# Minibinder mutations against a Deinococcus phage tail assembly chaperone

The target was a phage tail assembly chaperone from Deinococcus, possibly a single domain of it.

Target sequence: MTAKKKYTWQEVTNEPRGQFRVGDREFNDQDFTRRERADLYKALPGDPPLEELLLAILNARKIDPLHKDVDQEWLDANLSDKAVMRVLERVAPLIGLKLTTNEQAAESS

Starting minibinder: QSFEEIEREVRRLAEDADPETRRRSRKALEQIEAANRSGNPSGFGGFSPRQVLRFLAFYLRLRARFRRRQRQ

This is the structural model for those sequences.
Amino acid sequence: MTAKKKYTWQEVTNEPRGQFRVGDREFNDQDFTRRERADLYKALPGDPPLEELLLAILNARKIDPLHKDVDQEWLDANLSDKAVMRVLERVAPLIGLKLTTNEQAAESS
Amino acid sequence: QSFEEIEREVRRLAEDADPETRRRSRKALEQIEAANRSGNPSGFGGFSPRQVLRFLAFYLRLRARFRRRQRQ
């Protein structure tokens, strides 16, 4: 029954749907199209360093594609390990992996 | 740093401490193993099970580092 709910703008939360900020940079978390995933897969080595996969995902999701890519140095300079964990949770669905919905399930008690 | 080492670490972390982390990690790991066994990587949108496993390992290491006991 709820599948017939009107499309409403989800505003919401602490961050807009589809957009989030990391440091002074903005990214979106919309699902990749098949072409985008194919391009991203082709660009990655077969066994990338742990942060390189994250950086590749973020660079594929820059709000302004003309901004320079973020890199390991930017990651190290701008994010704590806690912030990196939160970014990983936010982008994990983009690679088909649902890690958690911390906002709803973990705090119920 | 080897693939086998990371797989072992993920399996250990998937059985650790936080019940919600365990449940989600086990589900993710089962999907990765099924894709690897079938030889069909398309379950992750073109990413290989190895790439997805490394992503999961990275997340679990960070979560284990910052998991805090609520009683402390």

All structures and outcomes here were predicted by computation, and none was measured in an experiment.

## 1. G46I

G46I, in the binder's loop, was predicted to be damaging. The glycine had only grazed target Y41, and with isoleucine the complex could not be modelled reliably. A branched side chain may have crowded the loop or restricted its backbone. The starting design remained the template.

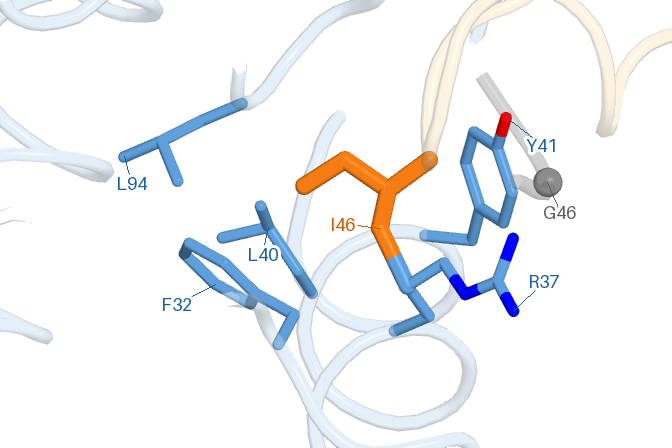
Binder G46I near target R37, L40 and Y41, with the old side chain gray, the new one orange and target residues blue. Dashes in these pictures mark polar contacts in a single prediction; only those that persist from model to model count as bonds in the text.

## 2. F66G

With F66G in binder helix 3, predicted binding was weaker. The ring had rested lightly against target D81 and K82, and the mutant had no dependable placement. Glycine removed that contact and may also have loosened the helix.

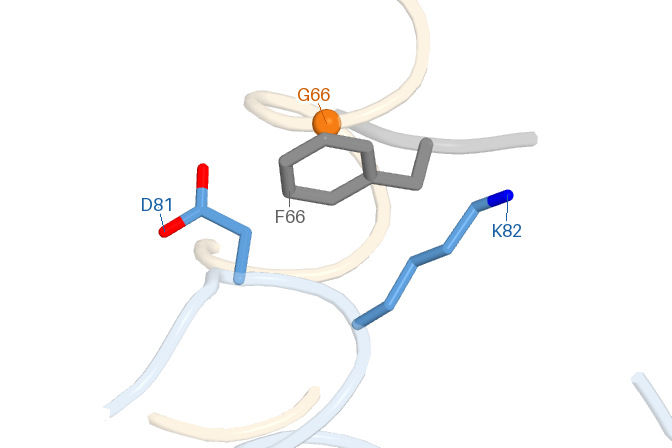
Binder F66G beside target D81 and K82.

## 3. G45A, F55L and R63F

The modelled interaction got stronger with G45A, F55L and R63F together. In the binder's loop, A45 packed against target R37 and I95, where glycine had only brushed R37. In helix 3, L55 made lighter contact than F55 with the hydrophobic patch around target L88, I95 and L97. F63 still met target M85 but gave up the arginine's salt bridge to E89.

Binder Q31 and Q51 also gained hydrogen bonds to the target backbone at K98 and G46, respectively. This design could not apportion credit among the mutations, and all three entered the template.

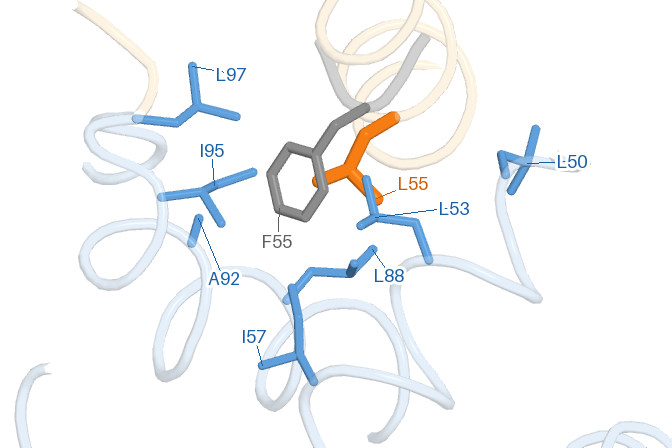
Binder F55L among target L50, L53, L88, I95 and L97.

## 4. F47H

F47H weakened predicted binding. The phenylalanine had reached from the binder's loop into target L40, Y41, L44, L53 and I95, whereas the histidine design found no clear binding position. A smaller, polar ring probably suited this oily pocket poorly.

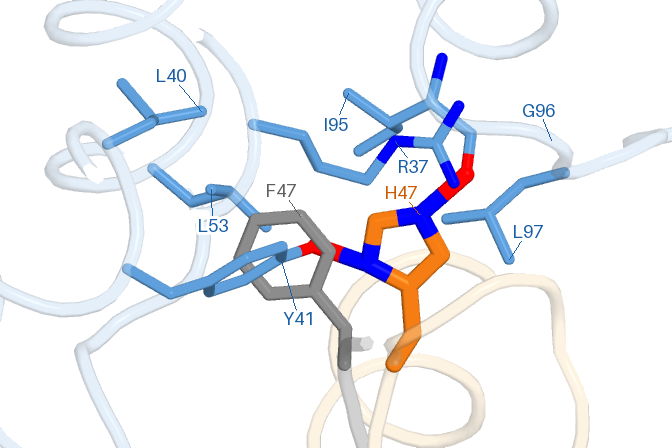
Binder F47H near target L40, Y41, L53 and I95.

## 5. R54M

R54M, in helix 3, was predicted to be tolerated. Arginine had formed a salt bridge with target D47 and a hydrogen bond to its backbone. Methionine lay against target L50 instead, perhaps repaying the lost polar contacts with hydrophobic ones. With no clear gain, the template kept R54.

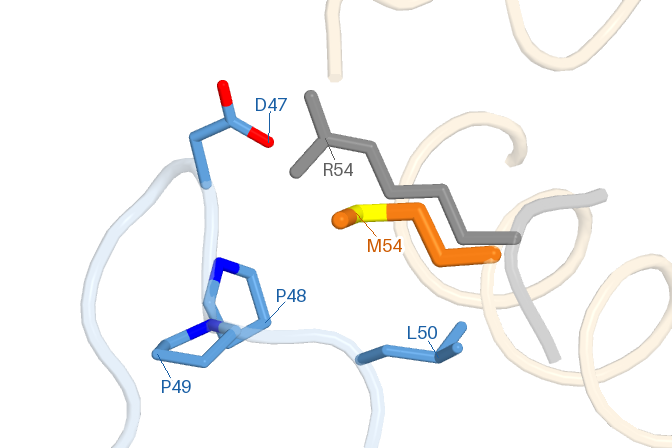
Binder R54M beside target D47, P48, P49 and L50.

## 6. Y59I

Predicted binding was much weaker after Y59I. From helix 3, the tyrosine had packed against target M85, L88, E89 and L99 while hydrogen bonding to E89. The mutant could not be placed with confidence, plausibly because isoleucine lacked both the ring's reach and its hydroxyl.

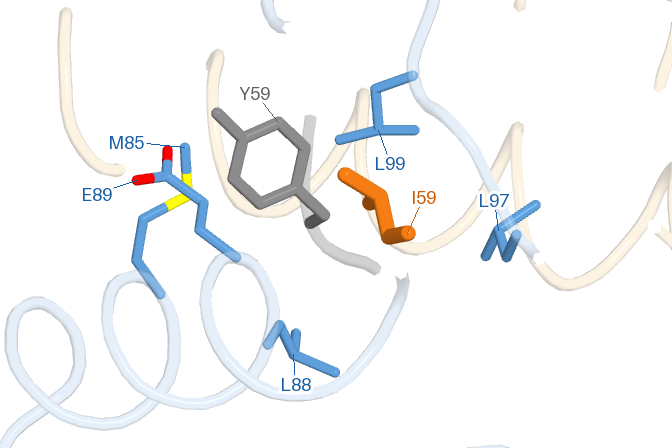
Binder Y59I among target M85, L88, E89 and L99.

## 7. Q31K, R50A and R54L

Combining Q31K in helix 2 with R50A and R54L in helix 3 was predicted to be highly damaging. Binder Q31 had hydrogen bonded to the backbone of target K98, R50 had skimmed target D47, and R54 had formed a salt bridge with it. No trustworthy complex emerged. Removing both arginines near an aspartate while putting a lysine near K98 may have spoiled the charge match, but no single mutation could be blamed.

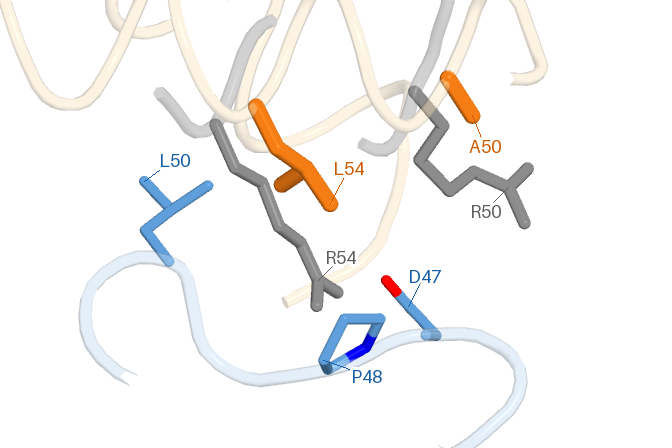
Binder R54L and R50A near target D47, P48 and L50.

## 8. R24V, K27L and Q51R

R24V, K27L and Q51R left the modelled interaction about the same. In helix 2, V24 lost the arginine's salt bridge to target E89 and just reached L99, while L27 brushed target K98 through T101, where lysine had made no lasting contact. In helix 3, R51 kept the hydrogen bond to the backbone of target G46 and added packing against Y41. Binder R54 lost its salt bridge to target D47. Gains and losses may have cancelled, and the template was unchanged.

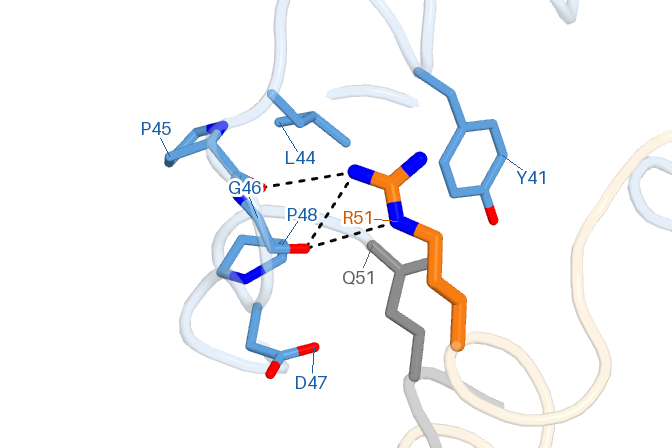
Binder Q51R near target Y41, G46 and D47.

## 9. K27L

On its own, K27L was predicted to be highly advantageous. Leucine settled against target K98, L99 and T100, a loop that the lysine had never steadily engaged. It probably supplied useful nonpolar surface while removing a positive charge near K98.

The gain came despite binder R24 losing its salt bridge and Q51 its hydrogen bond, and it suggested that the companion mutations in design 8 had masked the benefit. L27 joined the template.

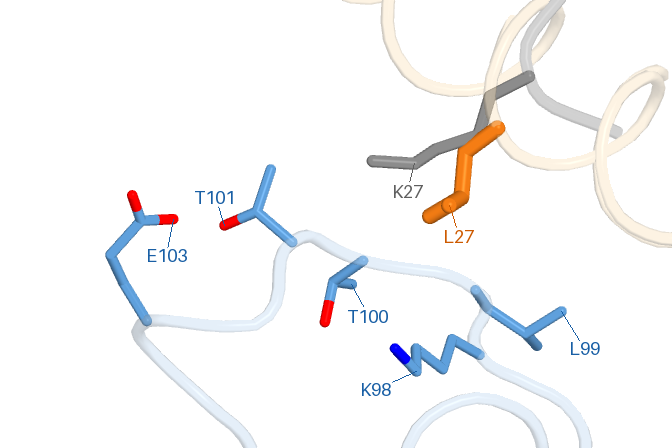
Binder K27L against target K98, L99 and T100.

## 10. R23A

Predicted binding changed little with R23A in helix 2. Arginine had leaned on target T101, and alanine made only glancing contact with Q104. Binder R24 picked up packing against Q104, while binder E20 came close to the like-charged target E107. The original contact appeared dispensable, but the template retained R23.

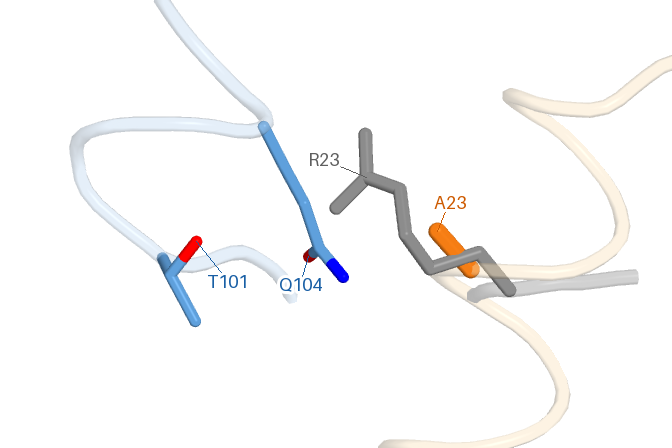
Binder R23A near target T101 and Q104.

## 11. Y59V

Y59V made the modelled interaction far weaker, and the binder's position became uncertain. Like isoleucine, valine was probably too short to span target M85, L88, E89 and L99, and it could not replace the hydrogen bond to E89.

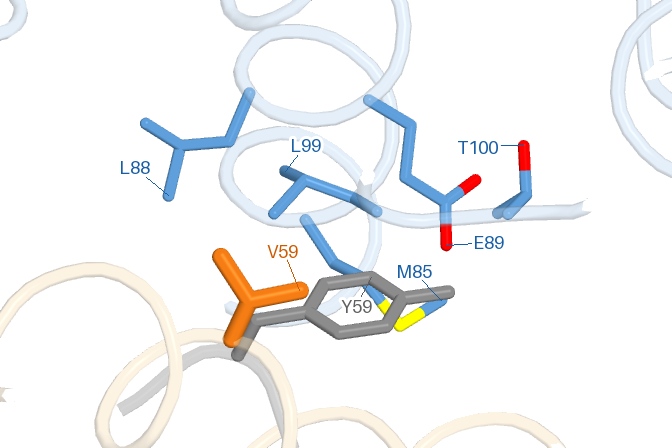
Binder Y59V near target M85, L88, E89 and L99.

## 12. L27E

L27E was predicted to be severely damaging. The packing against target K98, L99 and T100 disappeared, and glutamate formed no stable contact, even with K98 nearby. Binder R24 and R54 regained polar contacts with target E89 and D47, respectively, but these did not compensate. With both lysine and glutamate faring poorly, position 27 appeared to need hydrophobic packing more than either charge.

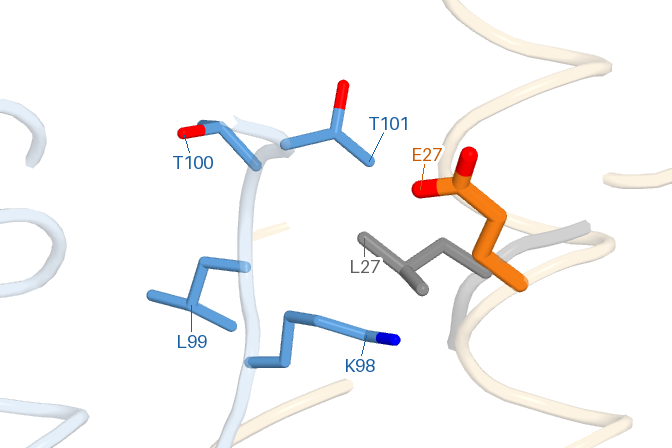
Binder L27E beside target K98, L99, T100 and T101.

## 13. L27Q, F47Y and Y59F

Together, L27Q, F47Y and Y59F sharply weakened predicted binding and left no convincing arrangement of the chains. They put a polar amide against the target's K98–T100 loop, added a hydroxyl at the pocket around target Y41, L53 and I95, and removed the hydroxyl that bonded to target E89. Any of these could have contributed.

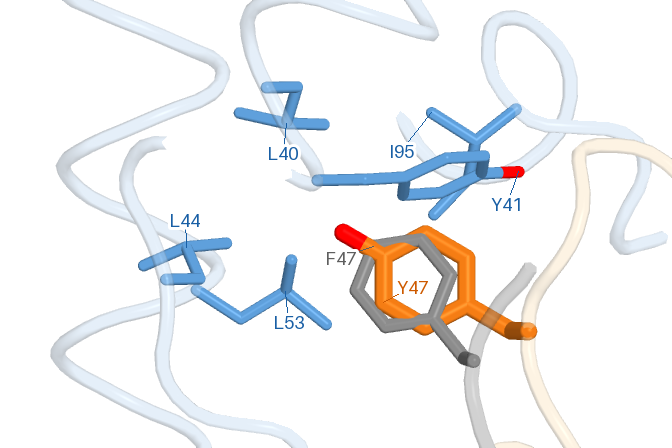
Binder F47Y among target L40, Y41, L44, L53 and I95.

## 14. F58S

F58S, in helix 3, was predicted to be advantageous. Phenylalanine had packed against target L50, V84 and L88, and serine retained only L50. Binder R24 recovered its salt bridge to target E89, Q51 bonded again to the backbone of target G46, and L55 gained packing against target L53. Meanwhile, binder F47 lost contact with target I95, as did binder Y59 with target L88.

These mixed changes did not clearly explain the gain, though removing a bulky ring may have let the helix reseat. S58 was carried into the template.

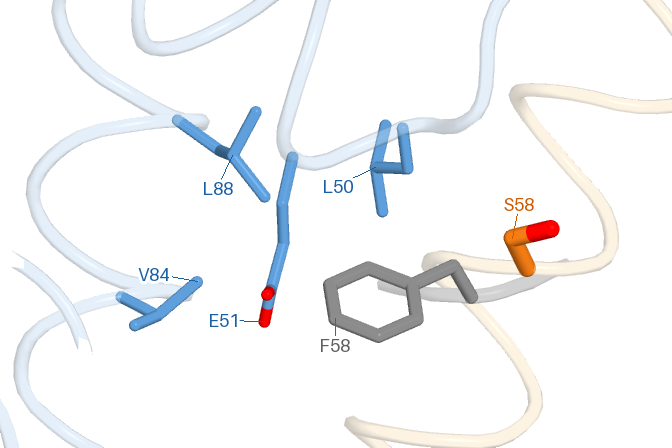
Binder F58S near target L50, V84 and L88.

## 15. Y59F

The modelled interaction got weaker with Y59F. Phenylalanine preserved the packing against target M85, E89 and L99 and added L88, but lost the hydrogen bond to E89. Elsewhere, binder R24 gained a bond to the backbone of target L99, and binder V52 lost contact with target L97. The ring seemed sufficient to keep the binder seated, with the hydroxyl providing a further benefit.

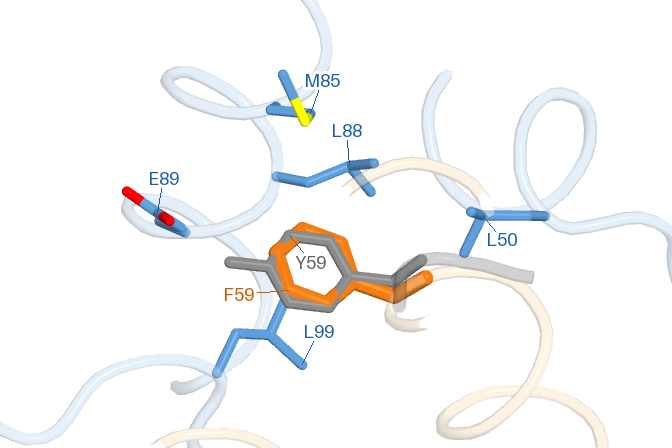
Binder Y59F among target M85, L88, E89 and L99.

## 16. Y59K

Y59K gave far weaker predicted binding and no well-defined complex. Lysine could in principle have paired with target E89, but a flexible, charged chain was probably a poor substitute for a flat ring against target M85 and L99.

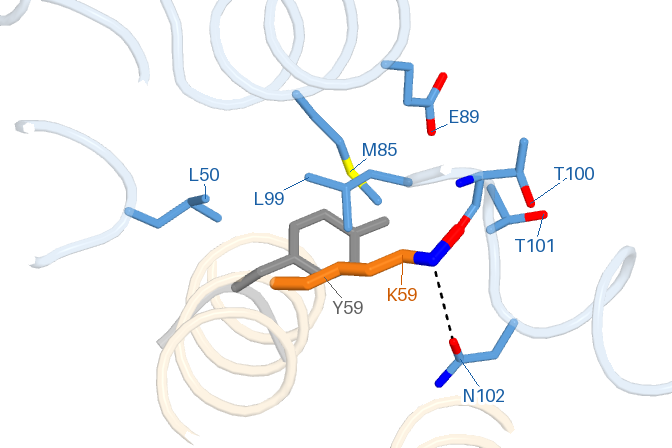
Binder Y59K near target M85, E89 and L99.

## 17. A45G

Reverting the loop position with A45G was predicted to be damaging. Alanine's packing against target R37 and I95 dwindled to a light touch, and binder L62 lost contact with target D81. This isolated one mutation from design 3 and supported a role for the methyl group, whether by filling space or by steadying the loop. The template kept A45.

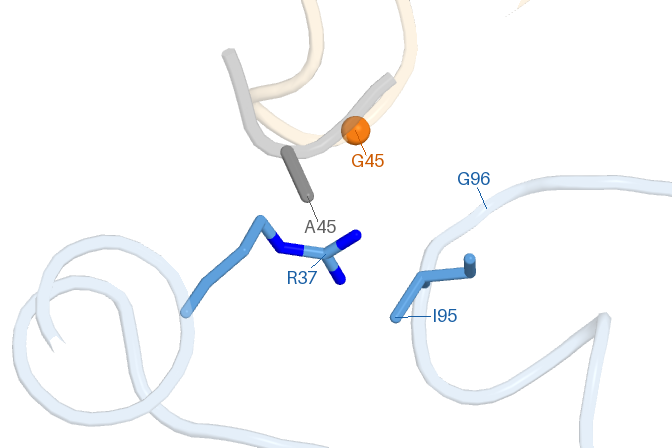
Binder A45G beside target R37, I95 and G96.

## What the predictions favored

Design 14 was the best overall, carrying K27L, G45A, F55L, F58S and R63F. Its interface was modelled with confidence, and its predicted binding was far stronger than that of the starting design.

Final minibinder: QSFEEIEREVRRLAEDADPETRRRSRLALEQIEAANRSGNPSGFAGFSPRQVLRLLASYLRLFARFRRRQRQ

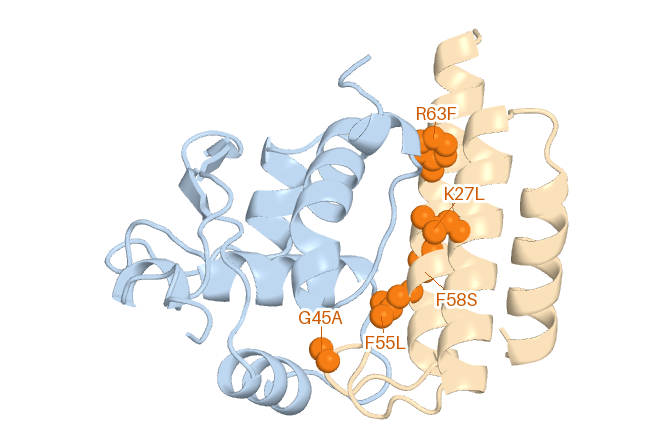
The final complex, with the target pale blue, the binder pale orange and the side chains that differ from the start as orange spheres.

On binder helix 2, the predictions favored leucine at 27 against the target's K98–T100 loop, with Q31 bonding to its backbone. In the binder's loop, they favored alanine at 45 against target R37 and I95, glycine over isoleucine at 46, and phenylalanine at 47 by target Y41 and L53.

On helix 3, they favored tyrosine at 59, offering a ring to target M85 and L99 and a hydroxyl to E89. Small serine was preferred to phenylalanine at 58. Binder L55 covered target L50 and L53, and L62, F63 and F66 gathered around target M85, although L55 and F63 were never tested individually. Binder R23 and R54 each tolerated a replacement, and extra salt bridges did not make up for lost packing at 27.

The changes to avoid, according to the predictions, were a charge at 27, histidine at 47, glycine at 45 or 66, a bulky branched residue at 46, and above all the loss of the aromatic ring at 59.